# Designing a minibinder for a bacterial peptidase A2 domain protein

The target is a bacterial protein containing a peptidase A2 domain. The site is built largely from strands, with neighbouring loops and helices, and mixes hydrophobic patches with charged side chains.

Target sequence: MYKKYTSLTAFPYYFNGSVYFPVIPLVFIAGEKRIRSQALVDSGATISIFGEETANSLGIDIILGKKTILGGVGGRIVGYIHNVKVRIAGKEFFCPIVFSHEYLVSFNLLGREAVFRQFKIIFEEKKNLLKLE

Starting binder, a helical design of 72 residues: MEELRQELLRIARENGRDAAIHYYLENYIQGLSPEQQERVFQIQYEFADLYTDTEEDLQEVVRGLIEILENQ

Backbone model:
């Protein structure tokens, strides 16, 4: 039997009571620390952004990163880019992550920078299933 | 149900737990409620930081997947 599943991982979408979202688990790796998290896979986001609680858990001092301004409908927020090792679907790589004291939304975001270059990303909307190849 | 358990274990032993979960989702996700889908996610989340599965880990993952179908 030929092995057809060796490099593919699938995740069901998250249902918030009204809408399904392609949320997946990930692990942040900082030295000996491993912090489990989850985030929305968002092709509309150029860069990944996580709340300050994640940075705190990793021992990251947010303001020591590269300052950046993030735009949005509700106005602009100040964030700081840190290059952080992540593990997603069994693959480890460094990923630029924006952390912000001002990011107070429902979902962390996995954006296009780095993350989208690591996988063929398949949104099977009819099945509410995300696949990473 | 024992047939499915053994198939999932075979896939997990040969190709890893993610392959078994992928097989499970491809074949069963359309019959799962949102709550059941969340339970699959929680299994994946709980094992996300492991690089290598022991036989005990694979048995636990597969047991969880089977229980979701049995308990609705």

All structures and binding changes here are computed predictions, and none is a laboratory measurement. Each round mutates the baseline, the best binder so far. Mutations come in groups, so their individual effects usually remain uncertain.

## Round 1

We change N to I at position 15, Y to E at 45 and E to D at 46. N15 touches target T6, Y45 lies against target P25, R36 and S37, and E46's backbone hydrogen-bonds to R36. Is predicted binding stronger or weaker?

Result: Much weaker. No reliable pose emerges. Replacing a packed ring with a carboxylate may be costly.

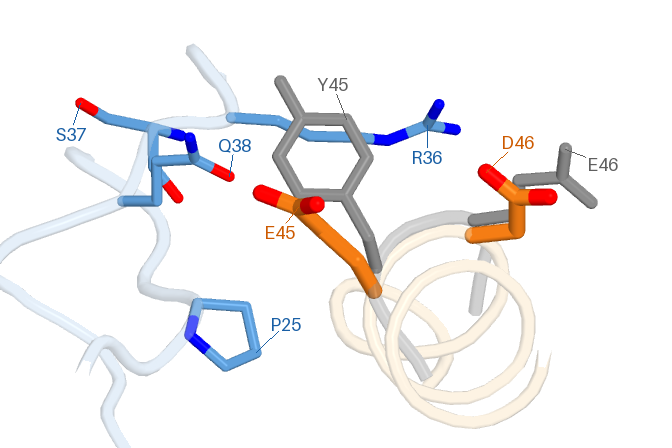
Y to E at 45 and E to D at 46, overlaid on the earlier pose near target P25 and R36, with old side chains gray, new ones orange and target residues blue. Dashes in these pictures mark polar contacts in a single prediction; a bond that most other predictions lack is treated as absent in the text.

## Round 2

We change Q to R at position 37 and Y to F at 45. Q37 touches target P12; Y45 packs at target P25, R36 and S37 and hydrogen-bonds to R36's backbone. Does the model make this binder stickier?

Result: Yes, far stickier, and it becomes the baseline. R37 keeps P12 and hydrogen-bonds to target K127's backbone, while binder E46 gains a salt bridge to R36. F45 retains the packing, suggesting the hydroxyl is dispensable.

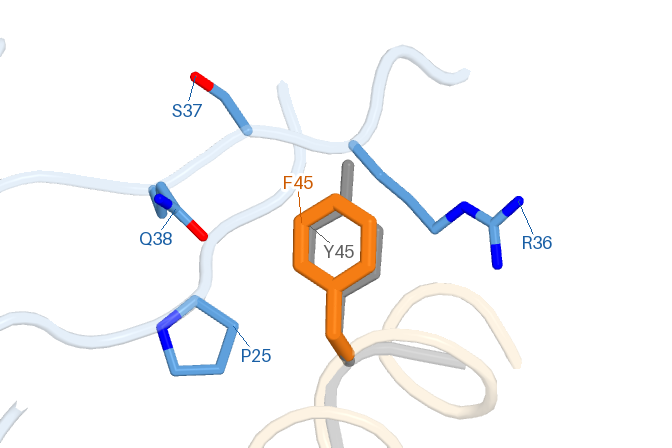
Y to F at 45, beside target P25, R36 and S37.

## Round 3

We change A to P at position 19, L to K at 25 and F to L at 41. A19 touches target Y5, L25 meets target A10, F11, P12 and L129, and F41 covers target V23, I24, P25 and Q38. Is this predicted to be the better binder?

Result: No, far worse, with no dependable pose. Proline in a helix, charge in a hydrophobic patch and a lost ring are all plausible causes.

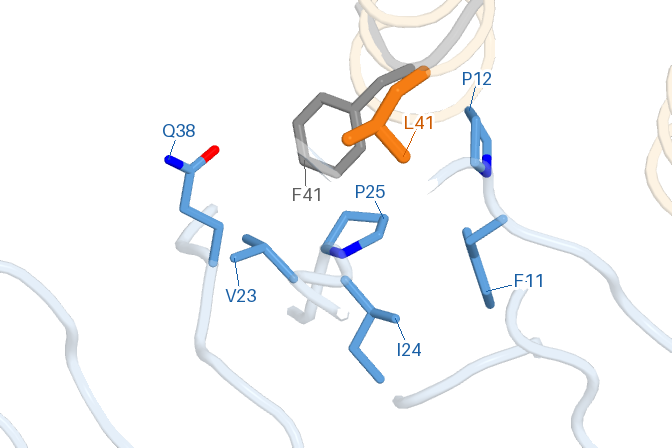
F to L at 41, overlaid on the earlier pose near target V23, I24 and P25.

## Round 4

We change Q to M at position 44, F to L at 45 and L to F at 50. Q44 touches target F11 and hydrogen-bonds to target A10's backbone. F45 meets target P25, R36 and S37, and L50's backbone bonds to target R87. How is predicted binding affected?

Result: Negatively. M44 keeps F11 but cannot replace the amide's hydrogen bond, a likely cost. L45 loses S37, and binder E46 loses its salt bridge.

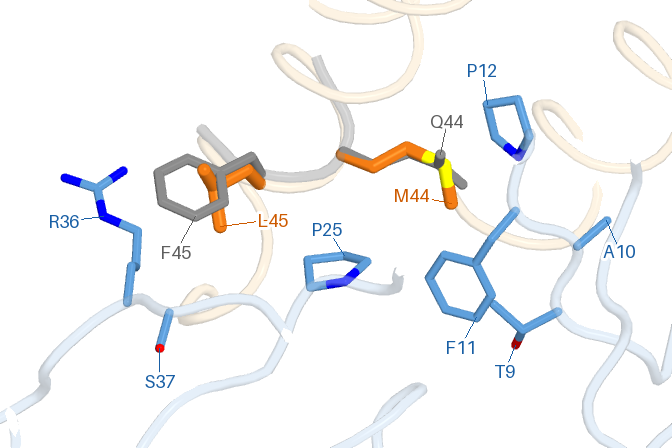
Q to M at 44 and F to L at 45, near target A10, F11, P25 and R36.

## Round 5

We change V to M at position 40 and Q to Y at 44. V40 touches target P12, and Q44 engages target A10 and F11. Should we expect stronger or weaker binding?

Result: Much weaker in the prediction, which cannot place the binder confidently. Two larger side chains may crowd this patch, and the amide is again missing.

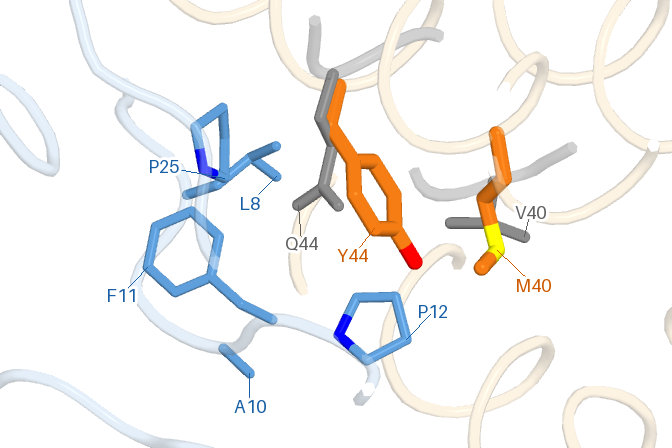
V to M at 40 and Q to Y at 44, near target A10, F11 and P12.

## Round 6

We change E to K at position 38 and E to P at 46. E38 grazes target Y14, while E46 holds target R36 through a backbone hydrogen bond and a salt bridge. Is the variant predicted to be stickier?

Result: No, far less sticky. K38 finds no lasting partner, and P46 loses both bonds. Proline may also distort the helix.

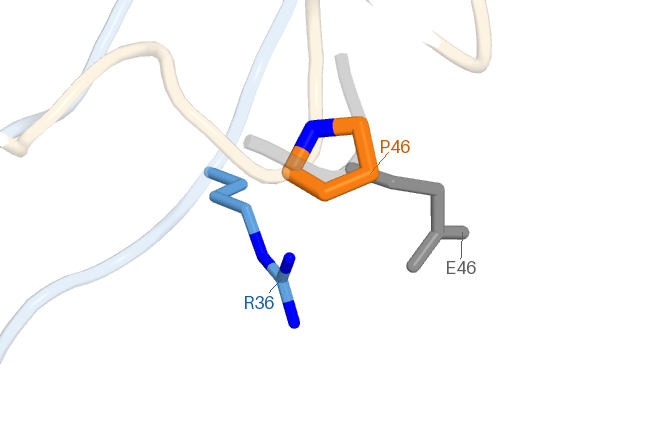
E to P at 46, beside target R36.

## Round 7

We change D to E at position 18 and Q to P at 30. D18 touches target T9, and Q30 only brushes target K126 and K127. Is this a better predicted binder?

Result: No, comparable, so the baseline stays. E18 still meets T9, and P30 gives up only marginal contact, which may explain the tolerance.

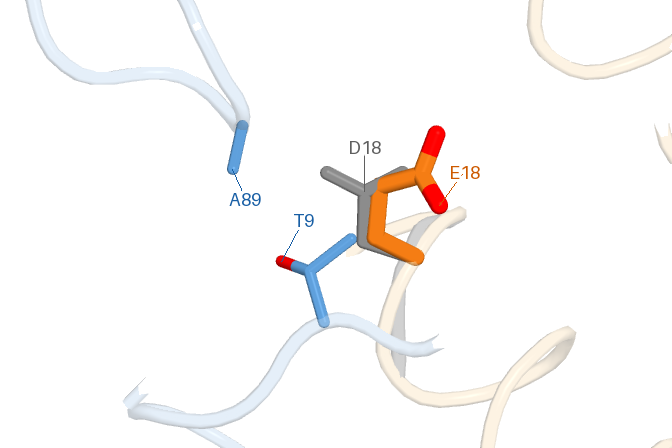
D to E at 18, near target T9 and A89.

## Round 8

We change P to K at position 34, F to M at 45 and D to E at 49. P34 touches target F15, F45 meets target P25, R36 and S37, and D49 touches target V27 and R36. What happens to predicted binding?

Result: It falls sharply. K34 keeps F15, but M45 loses S37, E49 loses R36, and binder E46's salt bridge disappears. A looser grip around R36 may contribute.

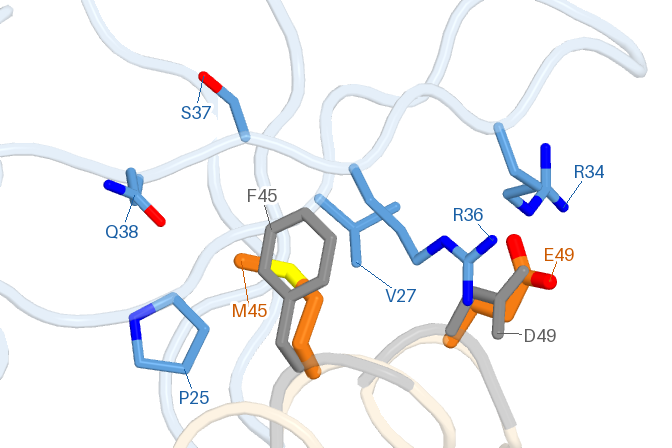
F to M at 45 and D to E at 49, near target P25, V27 and R36.

## Round 9

We change A to Y at position 48 and D to V at 49. A48 lightly contacts target V27 and R87; D49 rests against target V27 and R36. Stronger or weaker predicted binding?

Result: Much weaker. Yet Y48 reaches target F11, P25, L26, V27 and I88 and hydrogen-bonds to target A89's backbone, while V49 keeps its predecessor's partners. The contacts do not explain the drop.

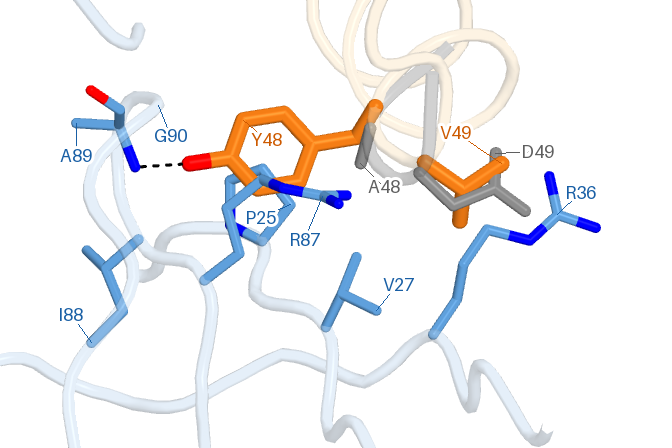
A to Y at 48 and D to V at 49, near target V27, R36, I88 and A89.

## Round 10

We change H to A at position 22 and I to V at 29. H22 touches target L8 and A10; I29 touches target P12, K127 and L129. Does this make the modelled binder stickier?

Result: Yes, stickier, and both mutations are kept. A22 loses A10 and V29 loses P12, but binder R37 gains target Y20 and a hydrogen bond to target N128's backbone. Smaller side chains may let the helices settle more comfortably.

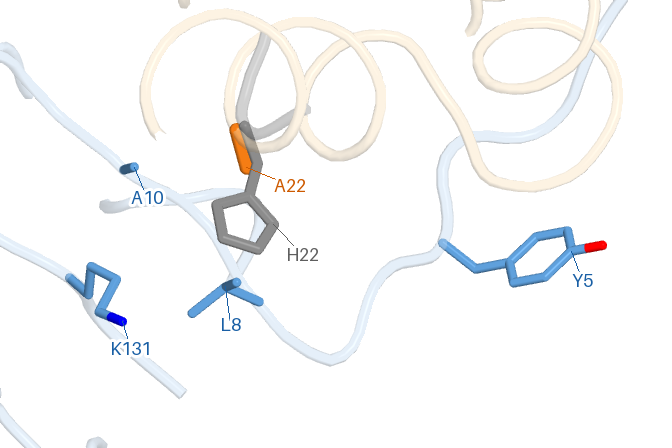
H to A at 22, near target Y5, L8 and A10.

## Round 11

We change R to Q at position 10, E to Y at 38 and L to V at 50. R10 has no lasting target contact, E38 grazes target Y14, and L50's backbone bonds to target R87. Is the variant predicted to bind better?

Result: Yes, better, giving a new baseline. Y38 packs against Y14, and binder E7 and I11 engage target Y2, which Q10 brushes. These gains plausibly outweigh V50's lost hydrogen bond.

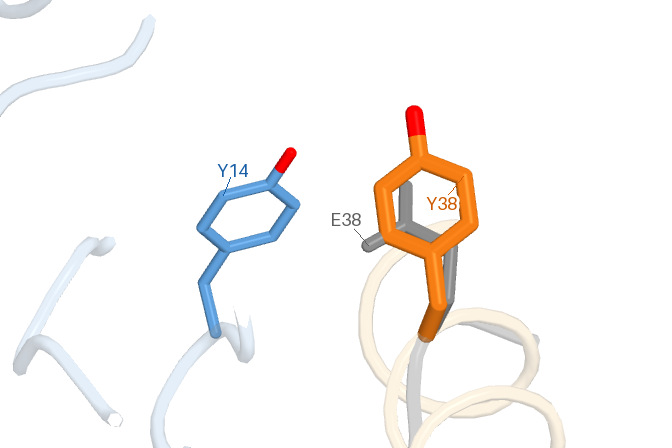
E to Y at 38, beside target Y14.

## Round 12

We change I to E at position 21 and F to D at 45. I21 skims target A10, and F45 now lies against target R36 and S37. How does predicted binding respond?

Result: Negatively. E21 makes no lasting contact. D45 touches target P25 and bonds to R36 through its backbone, but forms no salt bridge. Both sites probably prefer nonpolar side chains.

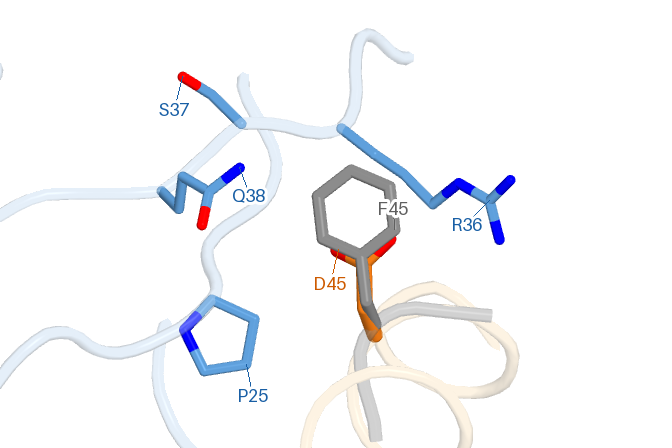
F to D at 45, near target P25, R36 and S37.

## Round 13

We change R to Y at position 37 and F to W at 45. R37 touches target P12 and Y20 and hydrogen-bonds to the target backbone at K127 and N128. F45 meets target R36 and S37. Is computed binding stronger or weaker?

Result: Much weaker. Y37 keeps the K127 bond but loses the N128 bond, and W45 retains its partners. The lost bond or added bulk may matter, though the contacts hardly explain so large a drop.

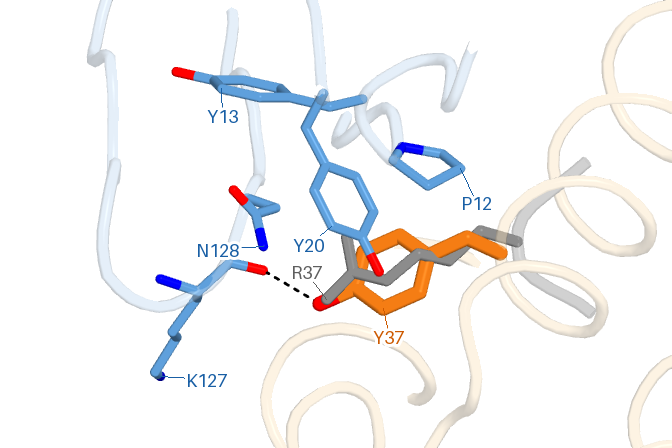
R to Y at 37, near target P12, Y20, K127 and N128.

## Round 14

We change N to F at position 15 and F to L at 45. N15 hydrogen-bonds to target T6, and F45 rests on target R36 and S37. Should the model find this stickier?

Result: No, about equally sticky, and the baseline stays. Binder F15 spreads over target Y2, K3 and T6, while L45 meets target P25 and R36. Leucine seems tolerable here, which points toward its companion mutations in round 4.

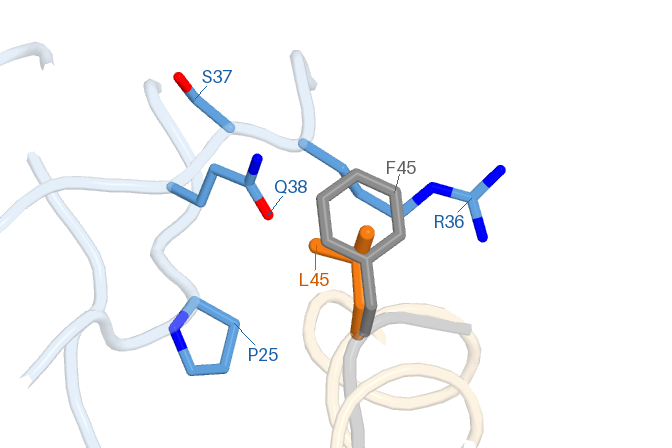
F to L at 45, near target P25, R36 and S37.

## Round 15

We change P to Y at position 34 and V to F at 50. P34 touches target F15, and V50 grazes target R87. Is this the better predicted binder?

Result: No, worse. Y34 adds target Y20 and F50's backbone bonds to R87, but binder E7 and I11 lose target Y2. Local gains may come at the expense of fit elsewhere.

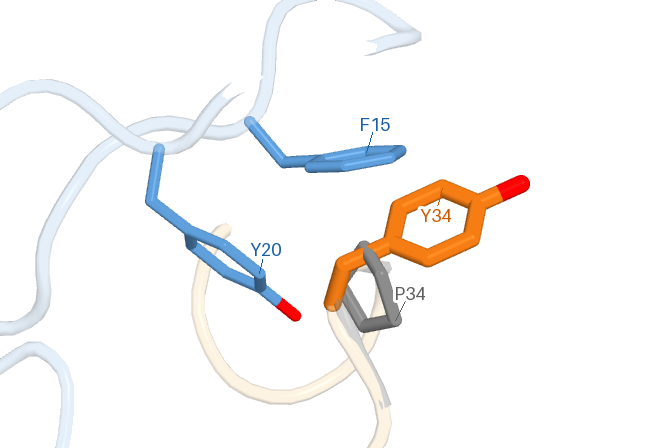
P to Y at 34, beside target F15 and Y20.

## Round 16

We change E to D at position 7 and R to E at 37. E7 packs against and hydrogen-bonds to target Y2; R37 engages target P12, Y20, K127 and N128. What is the predicted effect on binding?

Result: It is negative. The shorter D7 loses Y2, and E37 keeps only P12. A carboxylate cannot donate hydrogen bonds to backbone carbonyls as arginine can, which probably contributes.

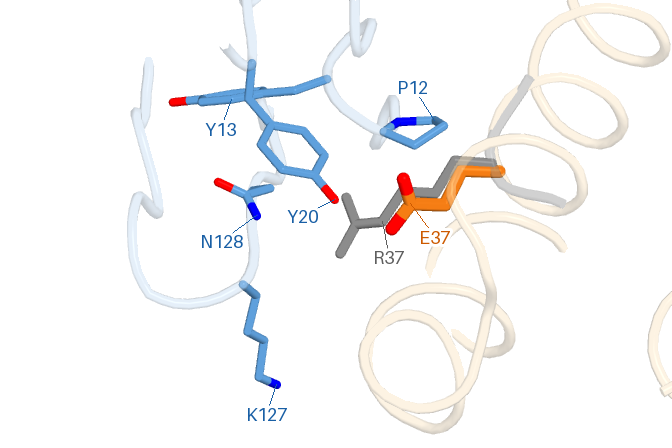
R to E at 37, near target P12, Y20, K127 and N128.

## Round 17

We change E to Y at position 7 and Y to K at 51. E7 engages target Y2. Y51 hydrogen-bonds to target R34 and E92 and touches target R87. Is predicted binding stronger or weaker?

Result: Neither; about equal, so the baseline stays. Y7 still packs against Y2. K51 forms a salt bridge with E92 but sits near positively charged R34, so gains and losses may cancel.

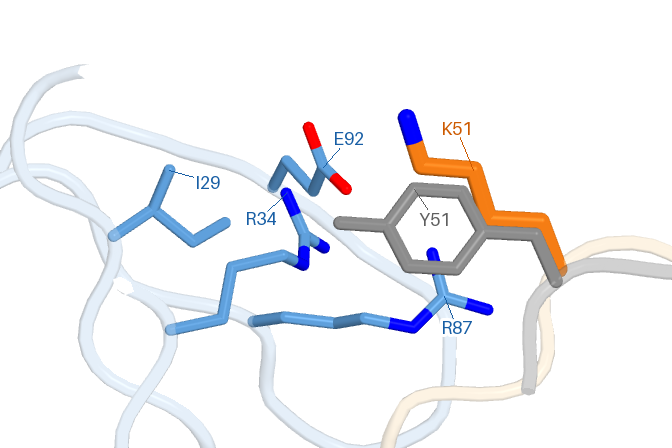
Y to K at 51, near target R34, R87 and E92.

## Round 18

We change E to T at position 46 and A to E at 48. E46's backbone bonds to target R36, and A48 brushes target P25, V27 and R87. Is this expected to be stickier?

Result: No, far less sticky in the prediction. T46 keeps the backbone bond, while E48 presses against target P25, L26 and V27 and bonds to target R87 and A89. As with tyrosine, position 48 may lack room, and burying a charge could add to the cost.

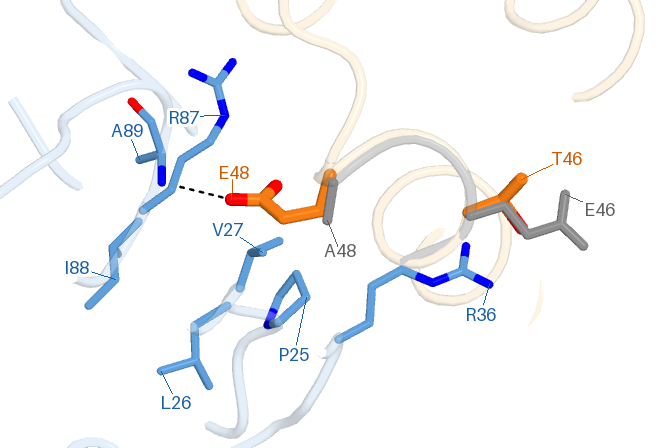
E to T at 46 and A to E at 48, near target V27, R36, R87 and A89.

## What this target wants

The best design comes from round 11 and carries the mutations of rounds 2, 10 and 11. It is predicted to bind far better than the start, with a confidently modelled interface.

Final sequence: MEELRQELLQIARENGRDAAIAYYLENYVQGLSPEQRYRVFQIQFEFADVYTDTEEDLQEVVRGLIEILENQ

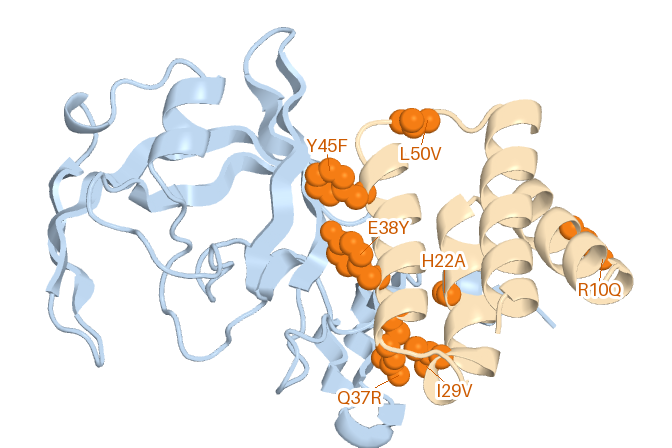
The final complex, with the target pale blue, the binder pale orange and side chains that differ from the start as orange spheres.

The predictions favor a hydrophobic centre, with binder L25 against target A10, F11, P12 and L129, and binder F41 over target V23, I24 and P25. Nearby, they favor compact side chains at binder positions 22, 29, 40 and 48. Binder R37 and Q44 supply hydrogen bonds to the target backbone, and binder E26 pairs with target K127 and K131.

Around target R36, the favored binder residues are F45, E46 and D49, with leucine at 45 tolerated in one combination. At the edges, binder Y38 meets target Y14, binder E7 and I11 meet target Y2, and binder Y51 links target R34 and E92.

With the caution that no mutation is tested alone, the predictions argue against charge at binder positions 25 and 45, larger residues at 40 and 48, replacing R37 or Q44, and proline at 19 or 46. Extra contacts alone do not guarantee better predicted binding.